How can a small protein fit a surface that mixes oily, polar and charged side chains? This site on a YdhG-like domain-containing protein sets aromatic and aliphatic groups among serines, histidines, lysines and arginines, so a partner must cover nonpolar patches while accommodating groups that normally face water.

The target sequence: MARRPGARRRRNRTERRPAMADQPKLLSGGNPQIPKGDGDGPVQAYIAAMPGWKHDVGRRLDAVIAGAVPGVRKAVKWNSPFYGAPGDEGWFLSFHCFDRYVKVAFLNGAALDPPPPVGSKHPNTRYLHVHEDWREDGAFDEAQFAGWVRQAAGRPGERL

The starting design, a 92-residue minibinder: MSEEESEESEESEEELSEEESEKKLKENLPVILEILEEVLKEFGGEYTEELKKEFLRRLSIIMLMTLTKYVKDEALKMYYDVAEKAIKERKK

Structure prediction before any mutation:
């Protein structure tokens, strides 16, 4: 059904790319296994390999992060994308695929206003879960997410 | 109605089946080894209490981002022992 935004044209044109024989392996939760590496390239490879509805989540998260933090540092480490502020050696955000959601981790999340909604055993970390229905009205507050990203990038990242 | 359910409601408290837990452990073993190798390099290759503390700190943070609450402190300590042994065996 055309419940998907932009599906009014029934798609097609640009989705002609079939599954390639060299597609990355998917780990538990559909999490792509991409070789670690610094920069945008590994992160884009991870996002491109995210399955189903998670692919569009990854694209939107990355676009909002890059727009909110000019010159943001990116890497794939420990099977996940990581984002860090320019000039800072630490990381402020990562995300990872689970079966039912994409988990966004704000490594300095306890200092954000308001704190992201999901707590962690680690006092500084907070999470945001992005579910399959994220495009439905009110499910993913992109403006709030961008606000969190700007705040997080303005504070020291977590050194891992 | 029991308050005990509240301690299981957080995402980091998500319940995994025994089979799912084992599968995720196998998938993360390379990451666990990589973390110890990285910390070892930063600590000059010496297995000290400071190194172990930093490894456990990083492992806990990273595993909770990529695994659920089923990684207890006891399991993290066991992972250190397994990783240390595996890295030392590579010297052969």
């Amino acid at each position: 059904m055309a419940r998907r935004p932009g599906a009014r044209r029934r798609r097609n044109r640009t989705e002609r790319r079939p599954a390639m024989a060299d597609q990355p392996k998917l780990l538990s939760g559909g999490n792509p296994q991409i070789p670690k590496g610094d920069g945008d390239g590994p992160v884009q490879a991870y996002i491109a390999a995210m399955p189903g509805w998670k692919h569009d989540v990854g694209r939107r998260l990355d676009a909002v992060i890059a727009g909110a933090v000019p010159g943001v540092r990116k890497a794939v480490k420990w099977n996940s994308p990581f984002y860090g502020a320019p000039g800072d050696e630490g990381w402020f955000l990562s995300f990872h695929c689970f079966d039912r959601y994409v988990k966004v981790a704000f490594l300095n999340g306890a200092a954000l206003d308001p704190p992201p909604p999901v707590g962690s055993k680690h006092p500084n970390t907070r999470y945001l879960h992005v579910h399959e229905d994220w495009r439905e009205d009110g499910a993913f507050d992109e403006a709030q997410f961008a606000g969190w990203v700007r705040q997080a990038a303005g504070r020291p990242g977590e050194r891992l | 109605m029991s308050e005990e359910e509240s301690e299981e409601s957080e995402e980091s408290e998500e319940e995994l089946s025994e089979e799912e837990s084992e599968k995720k452990l196998k998938e993360n073993l390379p990451v666990i080894l990589e973390i110890l190798e990285e910390v070892l390099k930063e600590f000059g290759g010496e297995y000290t209490e400071e190194l172990k503390k930093e490894f456990l700190r990083r492992l806990s943070i990273i595993m909770l981002m990529t695994l659920t609450k089923y990684v207890k402190d006891e399991a993290l300590k066991m992972y250190y022992d397994v990783a240390e042994k595996a890295i030392k065996e590579r010297k052969k």

All structures and outcomes here are computed, and none has been checked by experiment. Each variant is compared with the template, the best design so far, and every mutation is in the binder.

What does E to D at position 11 do? This loop glutamate only grazes target V118 and H129. Predicted affinity is about the same, and the template stays. The shorter aspartate brushes target Y101 instead, apparently trading one marginal contact for another.

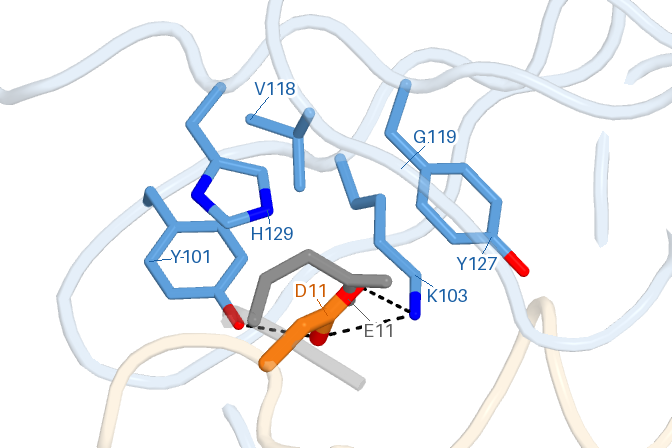
E to D at position 11, with the old side chain gray, the new one orange, and target residues including Y101, V118 and H129 blue. Throughout, dashed lines are the polar contacts of just the one model drawn; some don't hold up in repeat predictions, and the text doesn't count them.

How does R to H at position 58 fare? The arginine, in helix 3, rests against target L160. The variant ranks far worse. The calculation cannot place it reliably on the target, so no contacts explain the result, though histidine may lack the necessary reach or charge.

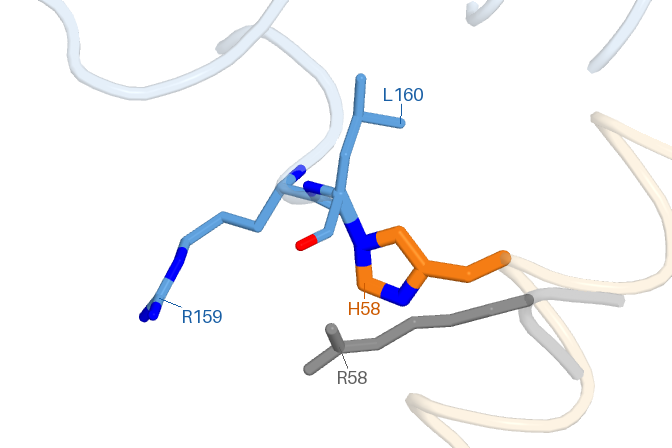
R to H at position 58, beside target R159 and L160.

What follows from T to A at position 66? This helix 3 threonine lies against target H96. Predicted affinity falls. Alanine still meets H96, so the cause is unclear; perhaps the smaller side chain fills the space less well.

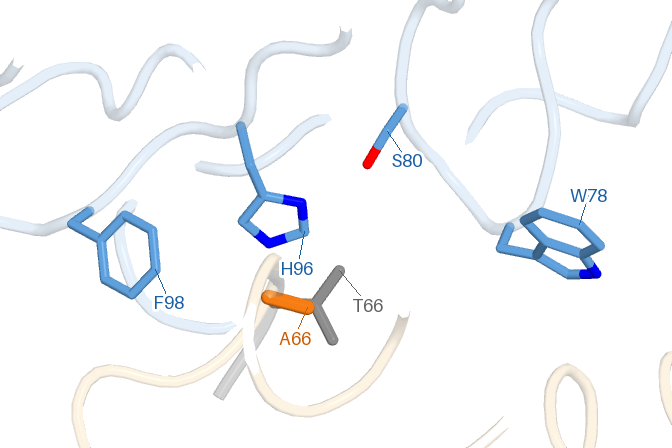
T to A at position 66, with target W78, S80, H96 and F98.

What about E to V at position 34? The helix 2 glutamate lies along target K36 and forms a salt bridge with it. The calculation disfavors the mutation. Valine hardly reaches K36, and binder R58 now sits near the similarly charged target R159. Losing the salt bridge is the likely cost.

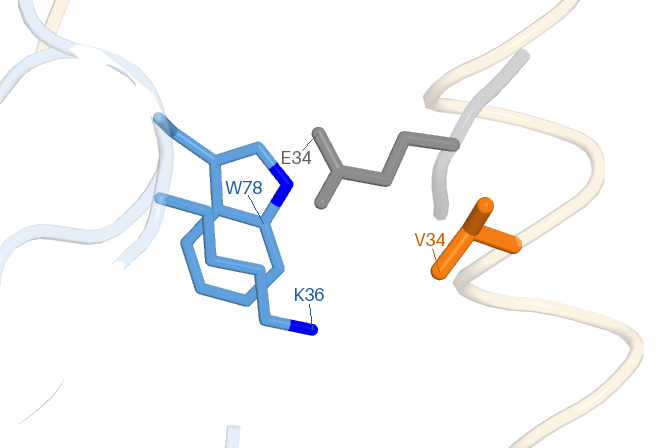
E to V at position 34, near target K36 and W78.

What happens with E to K at position 38? Here a helix 2 glutamate lightly touches target K36 and W78. Predicted affinity is much lower. The binder shifts, and its new lysine hydrogen-bonds to the backbone of target L160 but lies close to target K77. Repulsion between the lysines plausibly outweighs both that bond and a new salt bridge from binder D73 to target K121.

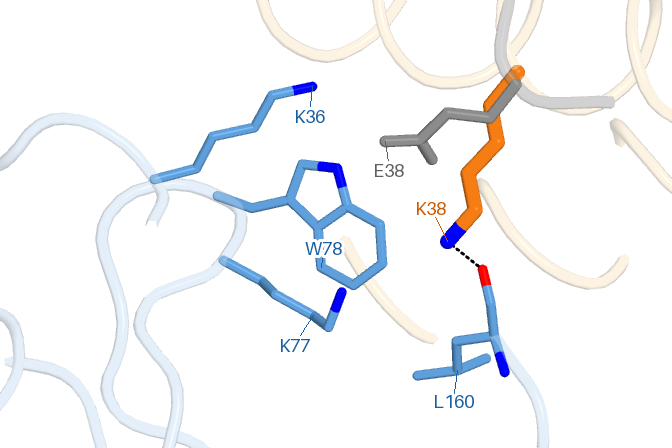
E to K at position 38, among target K36, K77, W78 and L160.

How does the site respond to M to Q at position 65? The helix 3 methionine nestles against target F82, A105 and L107. Predicted affinity falls steeply. Glutamine hydrogen-bonds to target S94 and contacts A105 and Y127, while target R159 gains a salt bridge with binder E42 and a like-charged neighbor in binder R58. A polar amide probably cannot replace methionine's hydrophobic fit against F82 and L107.

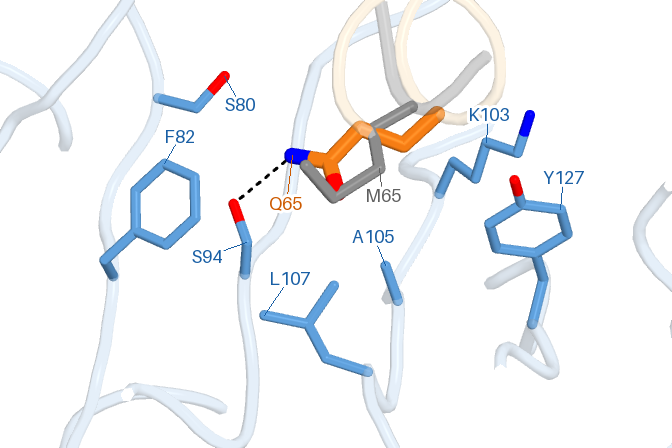
M to Q at position 65, with target residues including F82, S94, A105, L107 and Y127.

What comes of E to K at position 27? This helix 2 glutamate touches target L27 and hydrogen-bonds to the side chain and backbone of target S28. The variant is strongly disfavored by the calculation. Lysine finds no lasting partner, the binder moves, and its M65 loses contact with target L107. The positive charge may unsettle the docking well beyond this position.

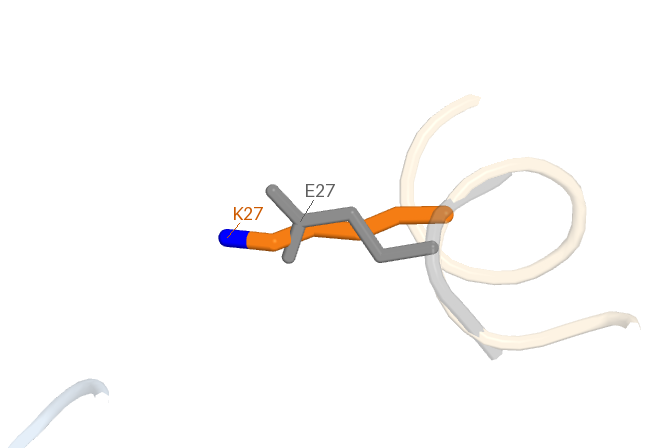
E to K at position 27, with the old binder overlaid on the new pose and no target residue near enough to draw.

Does E to D at position 13 make a difference? The loop glutamate has no persistent contact with the target. The ranking is essentially unchanged, and the mutation is not kept. Aspartate is equally unengaged, which probably explains the result.

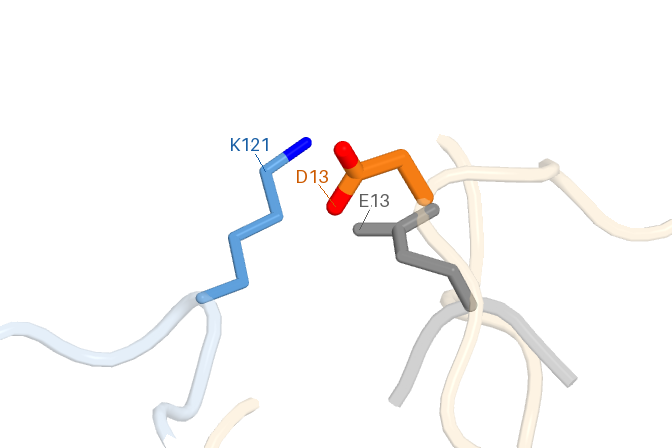
E to D at position 13, shown with target K121.

And E to Q at position 27? The template's glutamate is again the one touching target L27 and bonding to S28. Predicted affinity holds about level, and the template remains the starting design. Glutamine keeps none of those contacts, so they appear dispensable. The lysine's penalty therefore more likely comes from its charge or the altered pose than from lost hydrogen bonds.

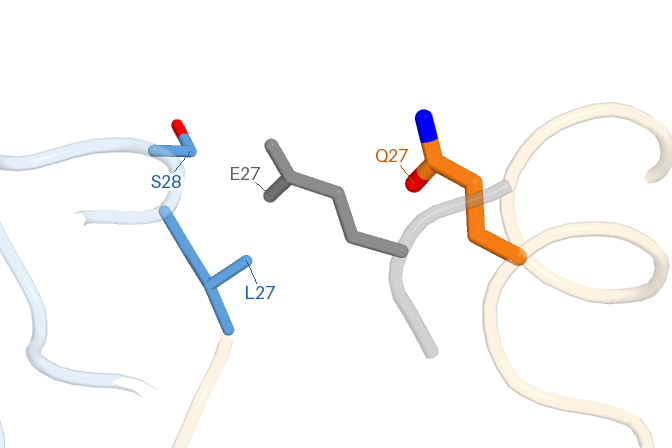
E to Q at position 27, beside target L27 and S28.

What is the effect of L to D at position 64? This helix 3 leucine leans on target K121 and H122, and its backbone hydrogen-bonds to target K103. Predicted affinity rises, and the variant becomes the template. Aspartate retains the K103 and H122 contacts, adds side-chain hydrogen bonds to target S120 and Y127, and bonds to Y127 through its backbone too. The backbones of binder L67 and V71 also bond to target K103 and K121, respectively. A carboxylate suits hydroxyl donors, and this network seems to outweigh a lost bond from binder E27 to target S28 and the approach of binder R58 to target R159.

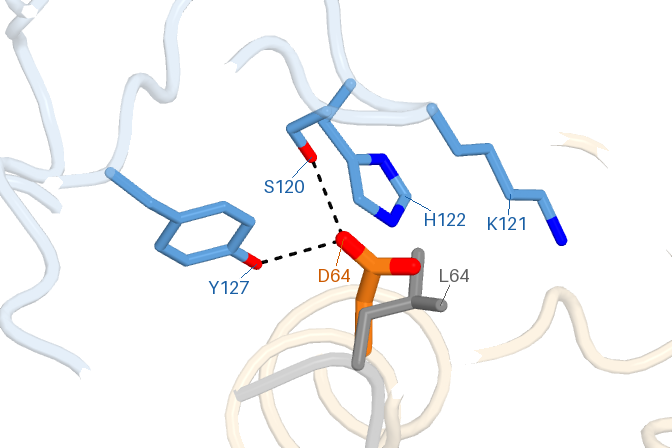
L to D at position 64, among target S120, K121, H122 and Y127.

Where does E to Q at position 5 lead? The helix 1 glutamate has no regular partner on the target. The variant ranks about the same and is not carried forward. Glutamine finds no partner either, and binder E34 loses its contact with target W78 at little apparent cost.

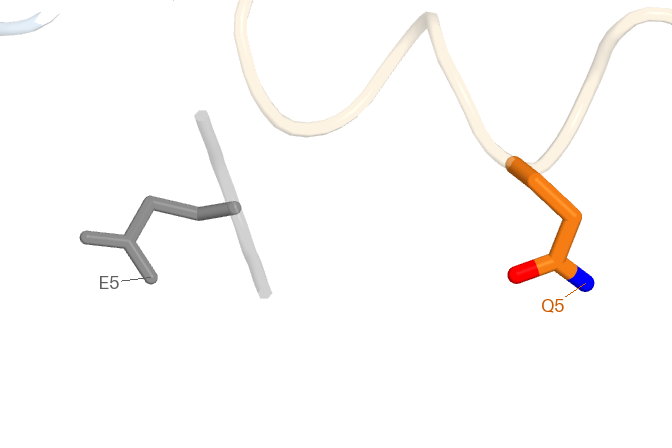
E to Q at position 5, with the old binder overlaid on the new pose and no target residue within drawing range.

How does E to K at position 34 compare? In this template, the glutamate contacts target W78 and forms a salt bridge with K36. Predicted affinity is lower. Lysine keeps the W78 contact but loses K36. Elsewhere, binder E11 parts from target K103 and V118, and binder R58 settles against target R159. Since valine and lysine both forfeit the K36 salt bridge, that pairing probably matters.

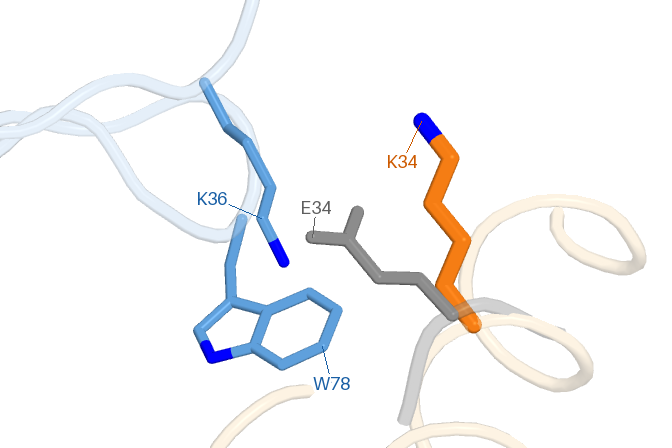
E to K at position 34, near target K36 and W78.

What does E to R at position 7 bring? This helix 1 glutamate just skims target R100. Predicted affinity hardly moves, so the template stands. Arginine lies against target H131 and forms a salt bridge with D133, while binder E34 loses contact with target W78. These changes may cancel, or contacts at the rim may count for little.

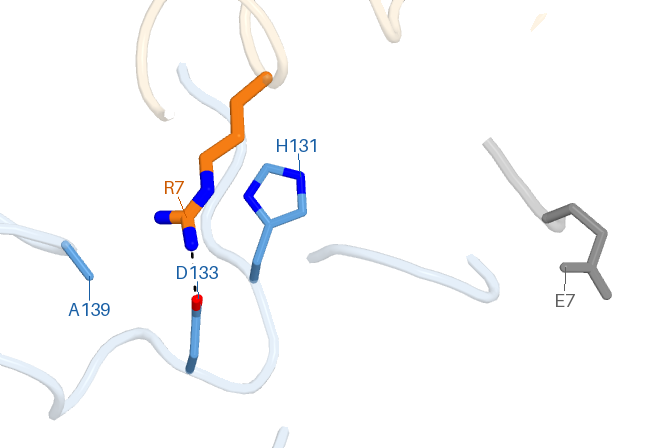
E to R at position 7, with the old binder overlaid on the new pose, near target H131, D133 and A139.

What results from E to Q at position 10? The loop glutamate makes glancing contact with target Y101, H129 and H131. The calculation has no clear preference, and the template is retained. Glutamine makes no sustained contact, and binder E11 leaves target V118, suggesting that these contacts contribute little.

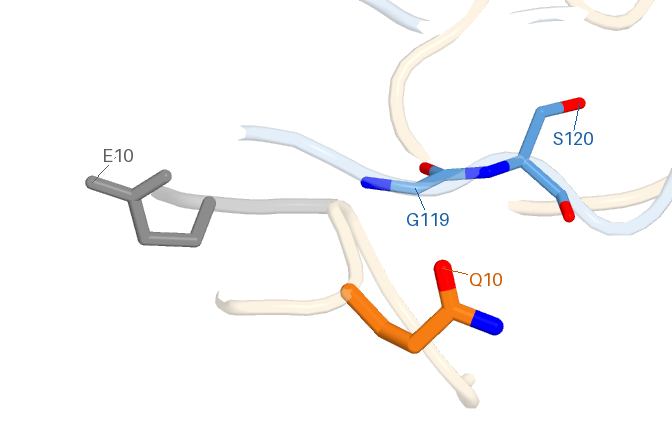
E to Q at position 10, with the old binder overlaid on the new pose, near target G119 and S120.

How does E to D at position 38 turn out? In the current template, this glutamate forms a salt bridge with target K77. The variant ranks better and becomes the template. Aspartate gives up the bridge and only brushes target W78, while binder I62 gains contact with target L160. The local contacts do not explain the gain, but the shorter acid may permit closer packing nearby without the repulsion that lysine brings.

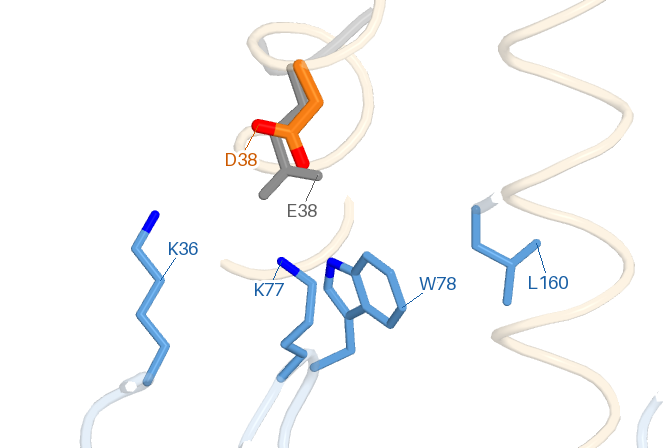
E to D at position 38, among target K36, K77, W78 and L160.

The best design overall carries L to D at position 64 and E to D at position 38. Its predicted affinity is higher than the starting design's, and its interface is modelled with confidence.

Its sequence: MSEEESEESEESEEELSEEESEKKLKENLPVILEILEDVLKEFGGEYTEELKKEFLRRLSIIMDMTLTKYVKDEALKMYYDVAEKAIKERKK

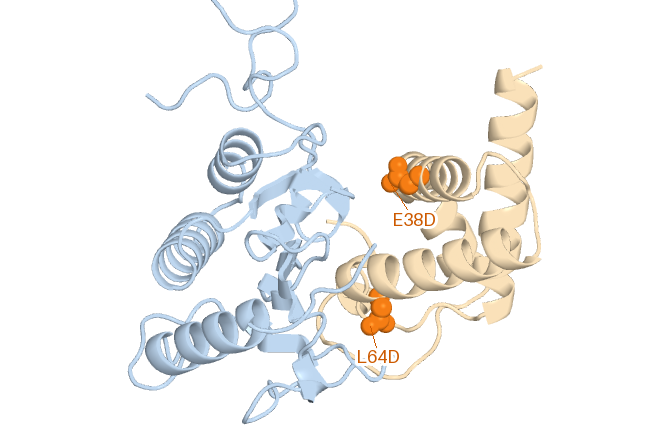
The final complex, with the target pale blue, the binder pale orange and the side chains that differ from the start as orange spheres.

The predictions favor a binder with a hydrophobic center bordered by well-placed polar groups. Binder M65 covers target F82, A105 and L107, while neighboring D64 accepts hydrogen bonds from target S120 and Y127. Binder V31, I35 and I62 surround target W78, I61 meets target H122 and L160, and R57 pairs with target E158, although no variant tests these binder positions.

The calculation also favors glutamate at binder position 34, facing target K36, and the shorter aspartate at 38. It prefers arginine to histidine at 58, against target L160, and threonine to alanine at 66, against target H96. It is largely indifferent to the mutations tried at 5, 7, 10, 11 and 13. The predicted choices to avoid are lysine at 27, 34 or 38, giving up the acid at 34, and a polar amide in place of methionine at 65.